Target: Mobilization protein, from Pseudomonadota (possibly one domain of it): MATLEQQLAELEQKTARLKDKIKKQDTAEKVVIGGMMLAYARKNPNNAKRLLELMQTELREQDLKRVQRAVSELNLVVGNAELASIGNHQGGNYANT

Starting antibody, heavy then light variable domain, each chain numbered sequentially from 1: VH: EVKLLESGPGLVQPSQTLSLTCTVSGFSLTSYQVSWVRQPPGKGLEWIAAITGSGSTYYNSALKSRLSINRDTSKSQVFLKMNSLQTEDTAIYFCTRFSIIGLYQYWGPGTMVTVSS VL: DIQMTQSPPSLSASLGDKVTITCQASQDIYNNVAWYQQKPGKAPRQLIRYGNLLDLGTPSRFSGSGSGRDFSFSISNVASEDIASYYCLQNVYPSTFGAGTKLEIK

Computed backbone of the complex, before any changes:
Amino acid sequence: MATLEQQLAELEQKTARLKDKIKKQDTAEKVVIGGMMLAYARKNPNNAKRLLELMQTELREQDLKRVQRAVSELNLVVGNAELASIGNHQGGNYANT
Amino acid sequence: EVKLLESGPGLVQPSQTLSLTCTVSGFSLTSYQVSWVRQPPGKGLEWIAAITGSGSTYYNSALKSRLSINRDTSKSQVFLKMNSLQTEDTAIYFCTRFSIIGLYQYWGPGTMVTVSS
Amino acid sequence: DIQMTQSPPSLSASLGDKVTITCQASQDIYNNVAWYQQKPGKAPRQLIRYGNLLDLGTPSRFSGSGSGRDFSFSISNVASEDIASYYCLQNVYPSTFGAGTKLEIK
């Protein structure tokens, strides 16, 4: 028969495991929503611009550093659309990436 | 129309504190970051400090112990202070607006600061 | 901090030449590079952002390329108004400039 001290240790371990499971589920949901938002932004330059504006105002500095690849990709979406909407450039062709 | 304009003392002595003001128009300080960049005579550009739309501050690591950046959003002014001036702090000081979409598209004309006894 | 190694420190070109300036970042910065022109006594002017996107009003004879760590800036058909210093900048925080390249026209 388990001692009271052993029973307490078992409950503490179960609580730690349940907390870890909750955290993993929360992380999984964030990844899904984040992926959806990036896909949505890639499809429409207006959405890309809006997401970039939110990232500048709402992200902490350290988080903005961690997403610089996304910043780079979304800026190409916005920049290429702006060049296309201007039409022909004066005296030549615009670069397209 | 976006404009930035620097003002400062021109001539200062070593060990004194530099105080610079960037007065902006055409945008809100709560929506855009303002950065300071300096250029010693005949030398390159050096980024030194920034204040974001949310009021967070950032400094060049080599200068951080001597720098302070603040703002008054109601007056559209950004202030830079630099303590313990030395002759190598002689430079043109520019303020510029930053965004992650446009980067540094808008600059002030710069103000010359000479540190000399 | 991310270092930007810019070369050459100076260039001498004839009118109509093509010139190329390079910057190498000390780490992967994706395409987070901008290029600036500075004429004597003036503030810098941003010409290119995010590697190859020309800012509005930048002549098409200016171009940028590269990603990761190695970046190039080129001027085709160099003109007398191109006499200036040119700087790369990385904008992965904190921003840092290359040392600059002085362009002279023969």
């Amino acid at each position: 028969m388990a001692t009271l001290e052993q029973q307490l240790a078992e409950l503490e371990q179960k609580t730690a495991r349940l907390k870890d499971k909750i955290k993993k589920q929360d992380t999984a949901e964030k990844v899904v929503i984040g992926g959806m938002m990036l896909a949505y932004a890639r499809k429409n330059p207006n959405n890309a611009k809006r997401l970039l504006e939110l990232m500048q105002t709402e992200l902490r500095e350290q988080d903005l550093k961690r997403v610089q690849r996304a910043v780079s990709e979304l800026n190409l979406v916005v920049g290429n659309a702006e060049l296309a909407s201007i039409g022909n450039h004066q005296g030549g062709n615009y670069a397209n990436t | 129309e976006v404009k930035l304009l620097e003002s400062g003392p021109g001539l200062v002595q070593p060990s004194q504190t530099l105080s610079l003001t960037c007065t902006v128009s055409g945008f809100s300080l709560t929506s855009y970051q303002v950065s300071w960049v300096r250029q010693p005579p005949g030398k390159g550009l050096e980024w030194i400090a920034a204040i974001t739309g949310s009021g967070s501050t950032y400094y060049n690591s080599a200068l951080k112990s001597r720098l302070s950046i603040n703002r008054d959003t109601s007056k559209s002014q950004v202030f830079l202070k630099m303590n313990s001036l030395q002759t190598e702090d002689t430079a043109i000081y520019f303020c510029t607006r930053f965004s992650i979409i446009g980067l540094y598209q808008y600059w002030g004309p710069g103000t010359m600061v000479t540190v000399s006894s | 901090d991310i270092q930007m190694t810019q070369s050459p420190p100076s260039l001498s070109a004839s009118l109509g030449d093509k010139v190329t300036i390079t910057c190498q970042a000390s780490q992967d910065i994706y395409n987070n590079v901008a290029w600036y022109q500075q004429k004597p006594g003036k503030a810098p002017r941003q010409l290119i952002r995010y590697g190859n996107l020309l800012d509005l009003g930048t002549p098409s004879r200016f171009s940028g390329s590269g990603s990761g760590r190695d970046f190039s800036f080129s001027i085709s058909n160099v003109a007398s108004e191109d006499i200036a210093s040119y700087y790369c900048l990385q904008n992965v925080y904190p921003s840092t400039f290359g040392a600059g390249t002085k362009l002279e026209i023969k």

The structures and binding effects described here are all computed predictions; none has been measured in a laboratory.

## Design 1: heavy 54, light 53

Measured against the starting antibody, the first baseline, this design has arginine in place of heavy Ser54 (CDR-H2) and phenylalanine in place of light Leu53 (CDR-L2). Ser54 has no steady contact with the target, while Leu53 sits against target Leu76 and Gly79.

The design outperforms the baseline in silico and replaces it. Arg54 now lies against target Thr57 and hydrogen-bonds to the backbone of Glu58. Phe53 keeps its old contacts and adds Asn80 and Leu83. The larger nonpolar ring probably suits this patch, though the two substitutions are not separated.

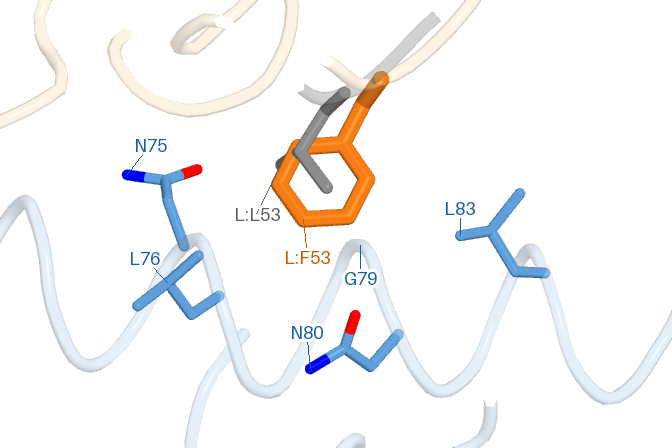
Light Phe53 in place of Leu53, with the old side chain gray, the new one orange and target Asn75, Leu76, Gly79, Asn80 and Leu83 blue. These views use one predicted model apiece and draw its polar contacts as dashes; only those that persist from model to model count as bonds in the text.

## Design 2: heavy 33, light 30 and 93

Asparagine replaces heavy Gln33 (CDR-H1), aspartate replaces light Tyr30 (CDR-L1) and methionine replaces light Tyr93 (CDR-L3). Gln33 only grazes target Gln56. Tyr30 covers Gln68, Arg69 and Ser72, and Tyr93 rests on Lys65.

Predicted binding is sharply reduced, and the baseline stands. None of the three new residues settles into a reliable modelled position, so the contacts cannot say which substitution is responsible.

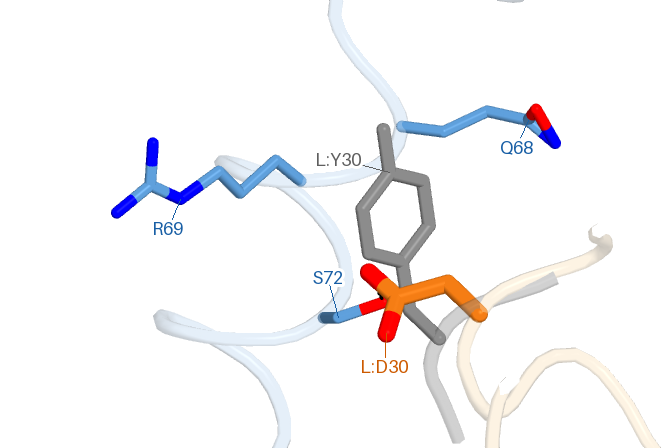
Light Asp30 in place of Tyr30, with target Gln68, Arg69 and Ser72.

## Design 3: heavy 31 and 100

Lysine takes the place of heavy Ser31 (CDR-H1), which brushes target Gln56 and Thr57. Serine takes the place of heavy Ile100 (CDR-H3), whose side chain meets Leu52, Gln56 and Val71 and whose backbone hydrogen-bonds to Gln56.

This design underperforms the baseline in silico by a wide margin and is not kept. Lys31 grazes Thr57 alone. Ser100 still touches Gln56, and its backbone now bonds to Asn75, but Leu52 and Val71 are left uncovered. Losing that nonpolar contact is a likely reason.

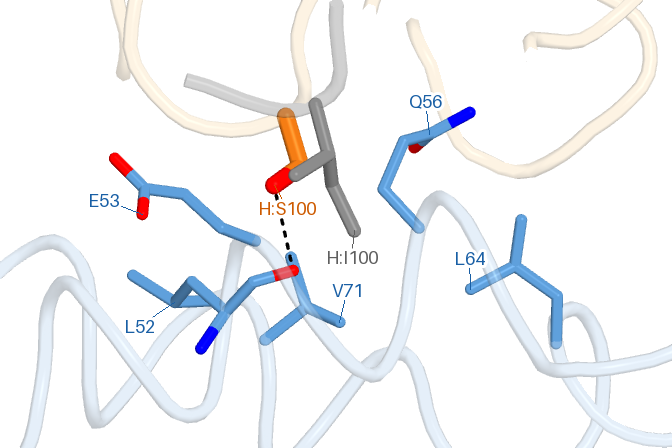
Heavy Ser100 in place of Ile100, with target Leu52, Glu53, Gln56, Leu64 and Val71.

## Design 4: heavy 56, 58 and 101, light 31

Aspartate replaces both heavy Ser56 and heavy Tyr58 (CDR-H2), arginine replaces heavy Ile101 (CDR-H3), and histidine replaces light Asn31 (CDR-L1). Ser56 makes no steady contact, Tyr58 lies on target Glu61, Ile101 touches Lys49 and Leu52, and Asn31 hydrogen-bonds to Ser72.

Predicted affinity increases, and all four substitutions enter the baseline. Arg101 forms a salt bridge with Glu82 and hydrogen-bonds to the backbone of Asn96 and Thr97, despite lying near Lys49. Asp56 bonds to the backbone of Glu61, yet both aspartates sit close to that residue's like charge. His31 bonds to Ser72 through its own backbone and reaches Leu76. The new charge pairing with Glu82 may outweigh the repulsion.

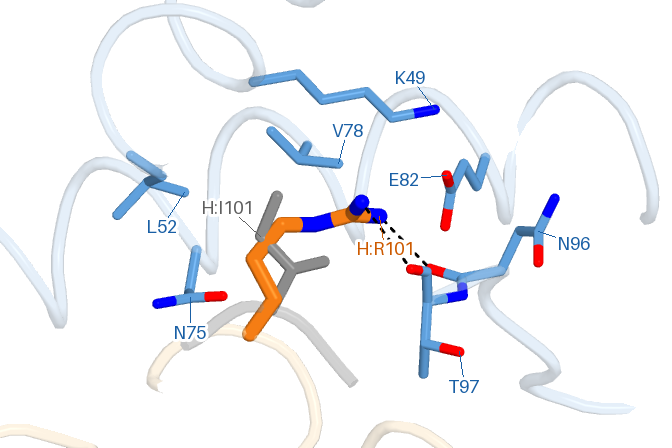
Heavy Arg101 in place of Ile101, with target Lys49, Leu52, Asn75, Val78, Glu82, Asn96 and Thr97.

## Design 5: heavy 57, 58 and 101, light 53

Asparagine replaces heavy Thr57 and Asp58, histidine replaces heavy Arg101, and serine replaces light Phe53. Thr57 grazes target Glu61, and Asp58 sits against it. Arg101 holds Glu82 and the Asn96–Thr97 backbone, while Phe53 covers Leu76, Gly79, Asn80, Leu83 and Ala95.

Predicted affinity decreases greatly, so the baseline is unchanged. Asn58 gains a hydrogen bond to Glu61, and His101 gains one to Asn75 but has no salt bridge. Ser53 merely grazes Gly79. Lost charge pairing and lost nonpolar cover are both plausible causes, and this design cannot separate them.

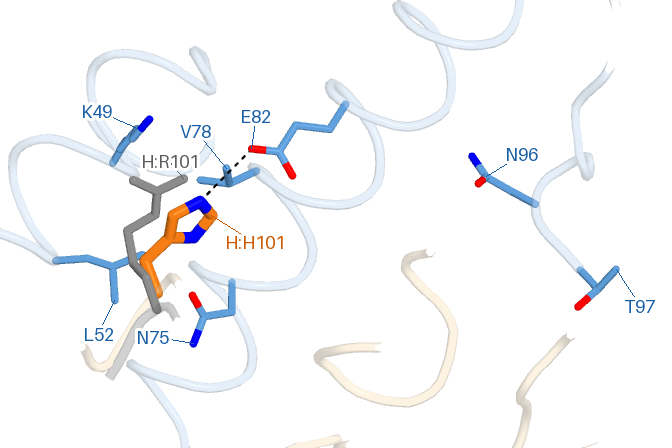
Heavy His101 in place of Arg101, with target Lys49, Leu52, Asn75, Val78, Glu82, Asn96 and Thr97.

## Design 6: heavy 32 and 57, light 52

Phenylalanine stands in for heavy Tyr32 (CDR-H1), asparagine for heavy Thr57 and histidine for light Asn52 (CDR-L2). All three original residues have only glancing contacts, with target Gln56, Glu61 and Asn93 respectively.

Predicted binding is essentially unchanged, and the baseline stays. Phe32 and Asn57 graze the same residues as before, while His52 shifts to Leu76 and Asn80. Such peripheral positions probably contribute little.

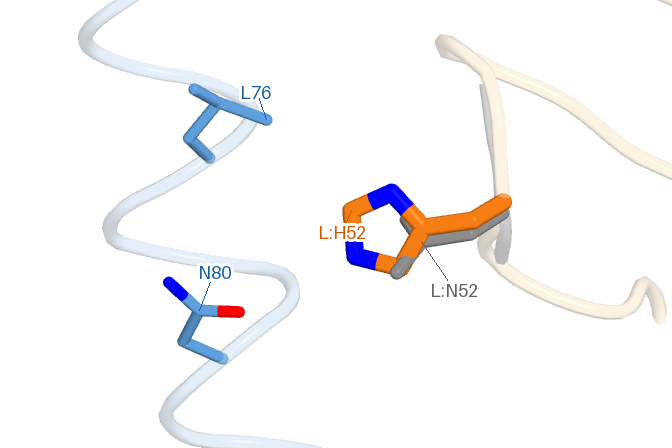
Light His52 in place of Asn52, with target Leu76 and Asn80.

## Design 7: heavy 54, light 93

Aspartate replaces heavy Arg54, which hydrogen-bonds to the backbone of target Glu58 and lies against Leu59 and Arg60. Glutamate replaces light Tyr93, which rests on Lys65.

The design falls far below the baseline in silico and is set aside. Glu93 does gain a salt bridge with Lys65, but Asp54 only skims Thr57 and Leu59, and neighboring heavy Asp56 loses its bond to the Glu61 backbone. The weakened CDR-H2 contacts probably cost more than the new salt bridge returns.

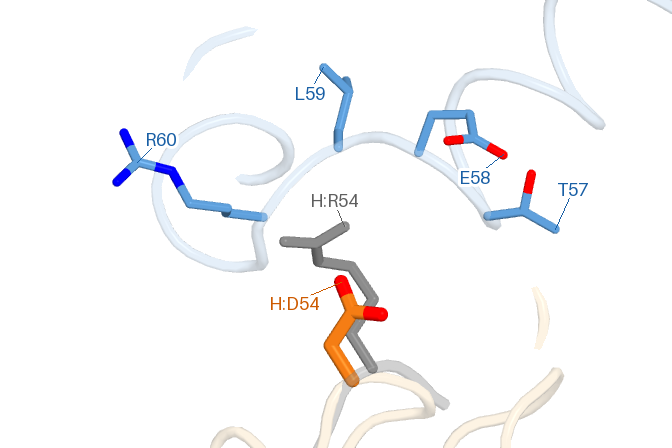
Heavy Asp54 in place of Arg54, with target Thr57, Glu58, Leu59 and Arg60.

## Design 8: heavy 31, 56 and 98

Lysine replaces heavy Ser31, whose backbone hydrogen-bonds to target Gln56. Glutamate replaces heavy Asp56, which bonds to the backbone of Glu61, and tryptophan replaces heavy Phe98 (CDR-H3), which has no steady contact.

This combination outperforms the baseline in silico and becomes the new one. Lys31 and Glu56 keep those hydrogen bonds, and the longer Glu56 also reaches Arg60. Trp98 covers Gln56 and Leu64, though heavy Ile100 gives up Leu64. The broad aromatic side chain may help by engaging a surface that Phe98 missed.

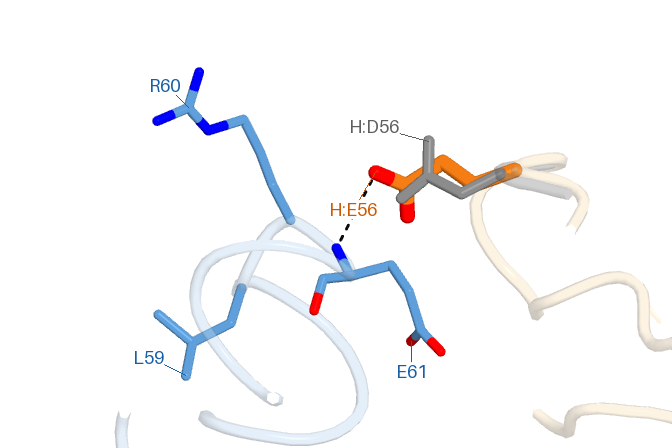
Heavy Glu56 in place of Asp56, with target Leu59, Arg60 and Glu61.

## Design 9: heavy 32, 58, 99 and 101

Leucine replaces heavy Tyr32, serine replaces heavy Asp58, aspartate replaces heavy Ser99 (CDR-H3) and isoleucine replaces heavy Arg101. Tyr32 and Ser99 graze target Gln56. Asp58 has a salt bridge with Lys65 beside the like charge of Glu61, and Arg101 has one with Glu82.

Predicted binding comes out about level, and the baseline is retained. Leu32 and Asp99 still graze Gln56, Ser58 skims Glu61, and Ile101 keeps only Lys49 and Leu52. Light Arg49 now pairs with Glu82, which may compensate for the missing Arg101.

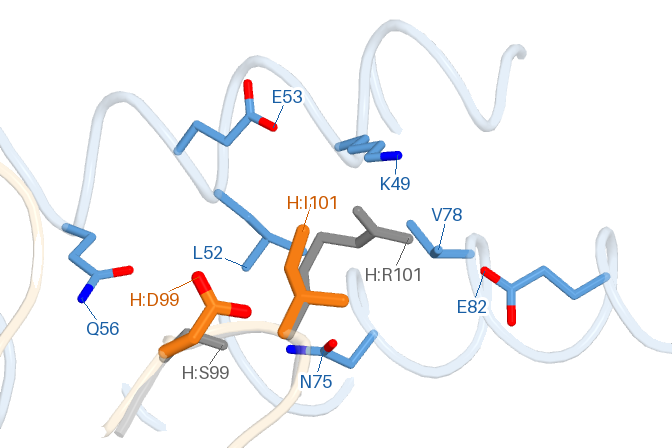
Heavy Ile101 in place of Arg101 and Asp99 in place of Ser99, with target Lys49, Leu52, Glu53, Gln56, Asn75, Val78 and Glu82.

## Design 10: heavy 32 and 102, light 53 and 92

Arginine replaces heavy Tyr32, proline replaces heavy Gly102 (CDR-H3), tyrosine replaces light Phe53 and glutamate replaces light Val92 (CDR-L3). Tyr32 and Gly102 graze target Gln56 and Thr97, Phe53 covers the Leu76–Leu83 patch and Ala95, and Val92 sits on Gln68.

Predicted affinity falls steeply, leaving the baseline in place. Yet Arg32 gains a salt bridge with Glu53, Tyr53 gains a hydrogen bond to Asn80 while losing Ala95, and Glu92 stays on Gln68. Pro102 has no steady contact. The contacts do not clearly explain so large a loss.

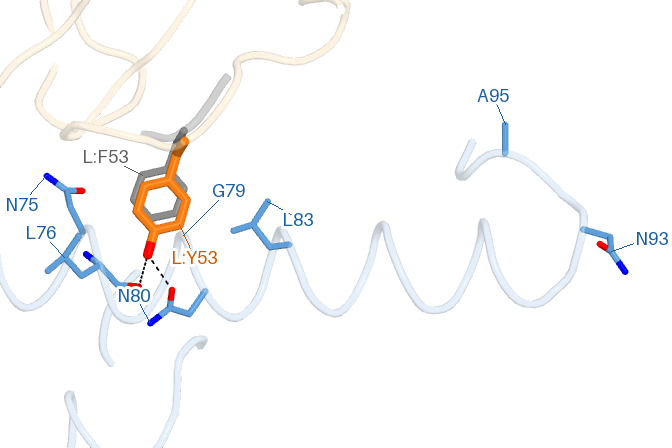
Light Tyr53 in place of Phe53, with target Asn75, Leu76, Gly79, Asn80, Leu83, Asn93 and Ala95.

## Design 11: heavy 100, light 50 and 53

Leucine replaces heavy Ile100 and light Tyr50 (CDR-L2), and glycine replaces light Phe53. Ile100 covers target Leu52, Gln56 and Val71, Tyr50 hydrogen-bonds to Asn75, and Phe53 fills its usual nonpolar patch.

Predicted binding is greatly reduced, and none of the changes is adopted. Leu100 keeps its predecessor's contacts and adds Met55 and Leu64. Leu50 still touches Asn75 but cannot hydrogen-bond through its side chain, and Gly53 has no steady contact. The losses on the light chain are the likelier cause.

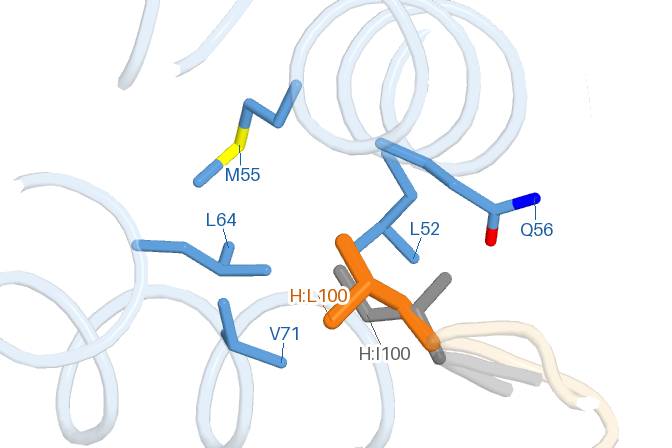
Heavy Leu100 in place of Ile100, with target Leu52, Met55, Gln56, Leu64 and Val71.

## Design 12: heavy 32 and 52, light 30 and 91

Phenylalanine replaces heavy Tyr32, alanine replaces heavy Thr52 (CDR-H2), serine replaces light Tyr30 and threonine replaces light Asn91 (CDR-L3). Tyr32 grazes target Gln56, Thr52 rests on Glu61, Tyr30 covers Gln68, Arg69 and Ser72, and Asn91 skims Gln68.

The design underperforms the baseline in silico, so the baseline carries on. Phe32, Ala52 and Thr91 hold the same contacts as before, whereas Ser30 just grazes Arg69 and Ser72. The smaller side chain at light 30 is a reasonable suspect.

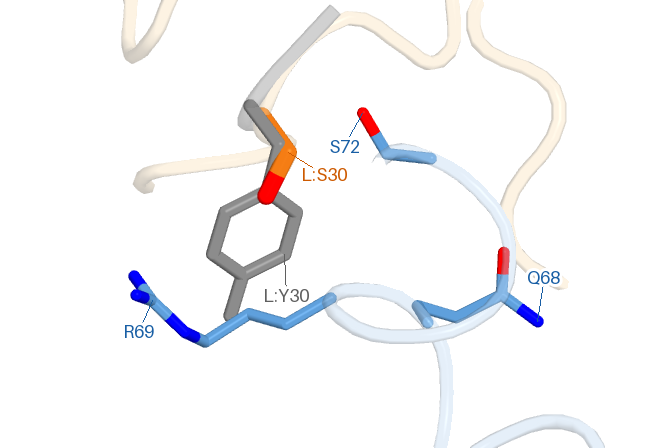
Light Ser30 in place of Tyr30, with target Gln68, Arg69 and Ser72.

## Design 13: heavy 99, light 30 and 55

Glutamate replaces heavy Ser99, histidine replaces light Tyr30 and glutamine replaces light Asp55 (CDR-L2). Ser99 and Asp55 only graze the target, at Gln56 and Tyr94, while Tyr30 makes the broader contact with Gln68, Arg69 and Ser72.

Predicted affinity decreases, and the baseline is kept. His30 holds Arg69 and Ser72 but loses Gln68. Glu99 still grazes Gln56, and Gln55 skims Tyr94, Ala95 and Thr97. Reduced cover at light 30 may contribute, but the contact changes are modest.

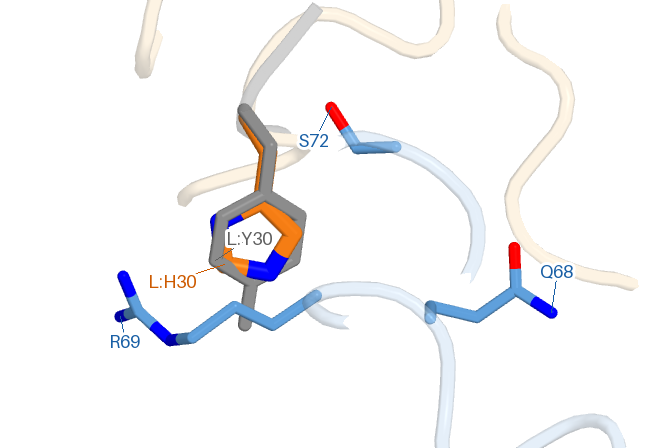
Light His30 in place of Tyr30, with target Gln68, Arg69 and Ser72.

## Design 14: light 30, 53, 55 and 93

Glutamate replaces light Tyr30, leucine replaces light Phe53 and Asp55, and glutamine replaces light Tyr93. Tyr30 and Phe53 make their familiar broad contacts, Asp55 grazes target Tyr94, and Tyr93 hydrogen-bonds to Glu61 and touches Lys65.

Predicted binding is reduced, and the baseline holds. Glu30 touches only Arg69, Leu53 only Leu76 and Gly79. Leu55 skims Tyr94 and Ala95, and Gln93 keeps just a backbone hydrogen bond to Lys65. Replacing three aromatic residues probably shrinks the contact surface, with no single one identifiable as the cause.

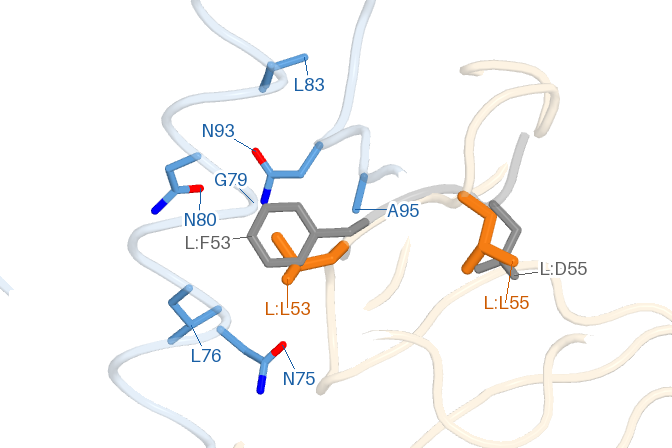
Light Leu53 in place of Phe53 and Leu55 in place of Asp55, with target Asn75, Leu76, Gly79, Asn80, Leu83, Asn93 and Ala95.

## Design 15: heavy 31 and 58, light 52 and 93

Serine replaces heavy Lys31, glutamate replaces heavy Asp58, glutamine replaces light Asn52 and glycine replaces light Tyr93. Lys31 uses its backbone to bond target Gln56, Asp58 pairs with Lys65 near Glu61, Asn52 grazes Asn93, and Tyr93 contacts Glu61 and Lys65.

Predicted binding is about the same, and the baseline is not replaced. Ser31 and Glu58 preserve the earlier interactions, Gln52 gains a backbone hydrogen bond to Asn93, and Gly93 barely reaches Lys65. Conserved charge at heavy 58 probably helps keep the balance.

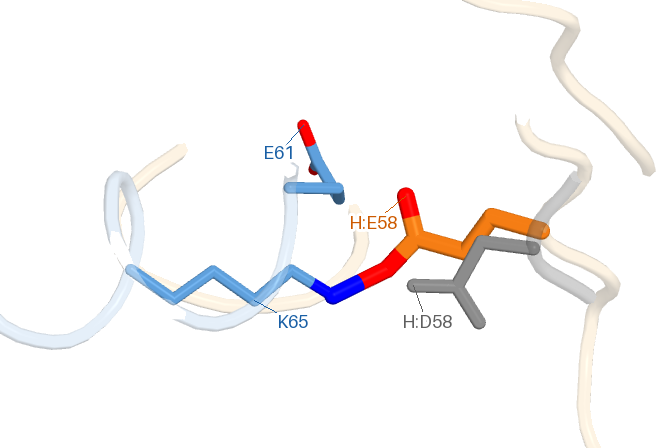
Heavy Glu58 in place of Asp58, with target Glu61 and Lys65.

## The best design and what this target wants

The best design overall is Design 8, predicted to bind far better than the starting antibody: VH: EVKLLESGPGLVQPSQTLSLTCTVSGFSLTKYQVSWVRQPPGKGLEWIAAITGRGETDYNSALKSRLSINRDTSKSQVFLKMNSLQTEDTAIYFCTRWSIRGLYQYWGPGTMVTVSS VL: DIQMTQSPPSLSASLGDKVTITCQASQDIYHNVAWYQQKPGKAPRQLIRYGNFLDLGTPSRFSGSGSGRDFSFSISNVASEDIASYYCLQNVYPSTFGAGTKLEIK

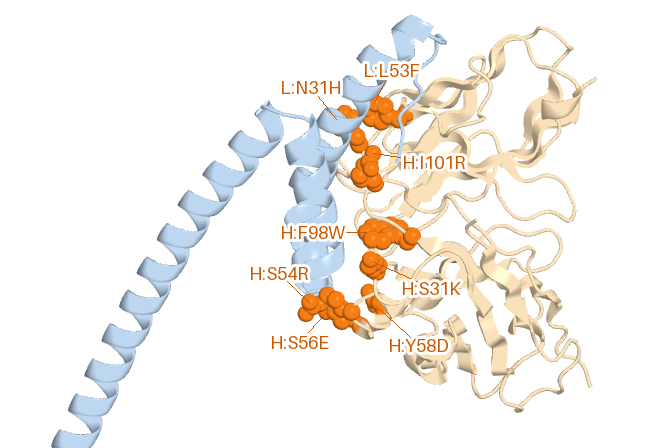
The whole final complex, target pale blue and binder pale orange, with the side chains that differ from the start as orange spheres.

The predictions favor a nonpolar CDR-H3 tip and an aromatic light-chain edge. Heavy 100 wants a branched nonpolar side chain against target Leu52 and Val71; serine there accompanies a large loss, while leucine keeps the contacts but was tried only alongside disruptive light-chain changes. Light 53 favors phenylalanine over Leu76, Gly79 and Leu83. Designs with serine, glycine, leucine or tyrosine there all fare worse, though always with other substitutions. Light 30 favors tyrosine over Gln68, Arg69 and Ser72, with the same caveat.

In CDR-H2, heavy 54 favors arginine, which reaches the Glu58 backbone, and aspartate is best avoided. Heavy 56 accepts aspartate or glutamate. Heavy 58 is more forgiving: aspartate, glutamate and serine all appear in designs that hold level or better. Arginine at heavy 101 can pair with Glu82, but isoleucine also appears in a level design, so it is useful rather than essential. Tryptophan at heavy 98 is promising but untested on its own.

Heavy 31 and light 52 look permissive, as does heavy 32 for uncharged side chains. Light 93 tolerates glycine in one level design, so its tyrosine contacts may matter less than they appear. Above all, a new salt bridge or hydrogen bond is not predicted to make up for lost contact elsewhere.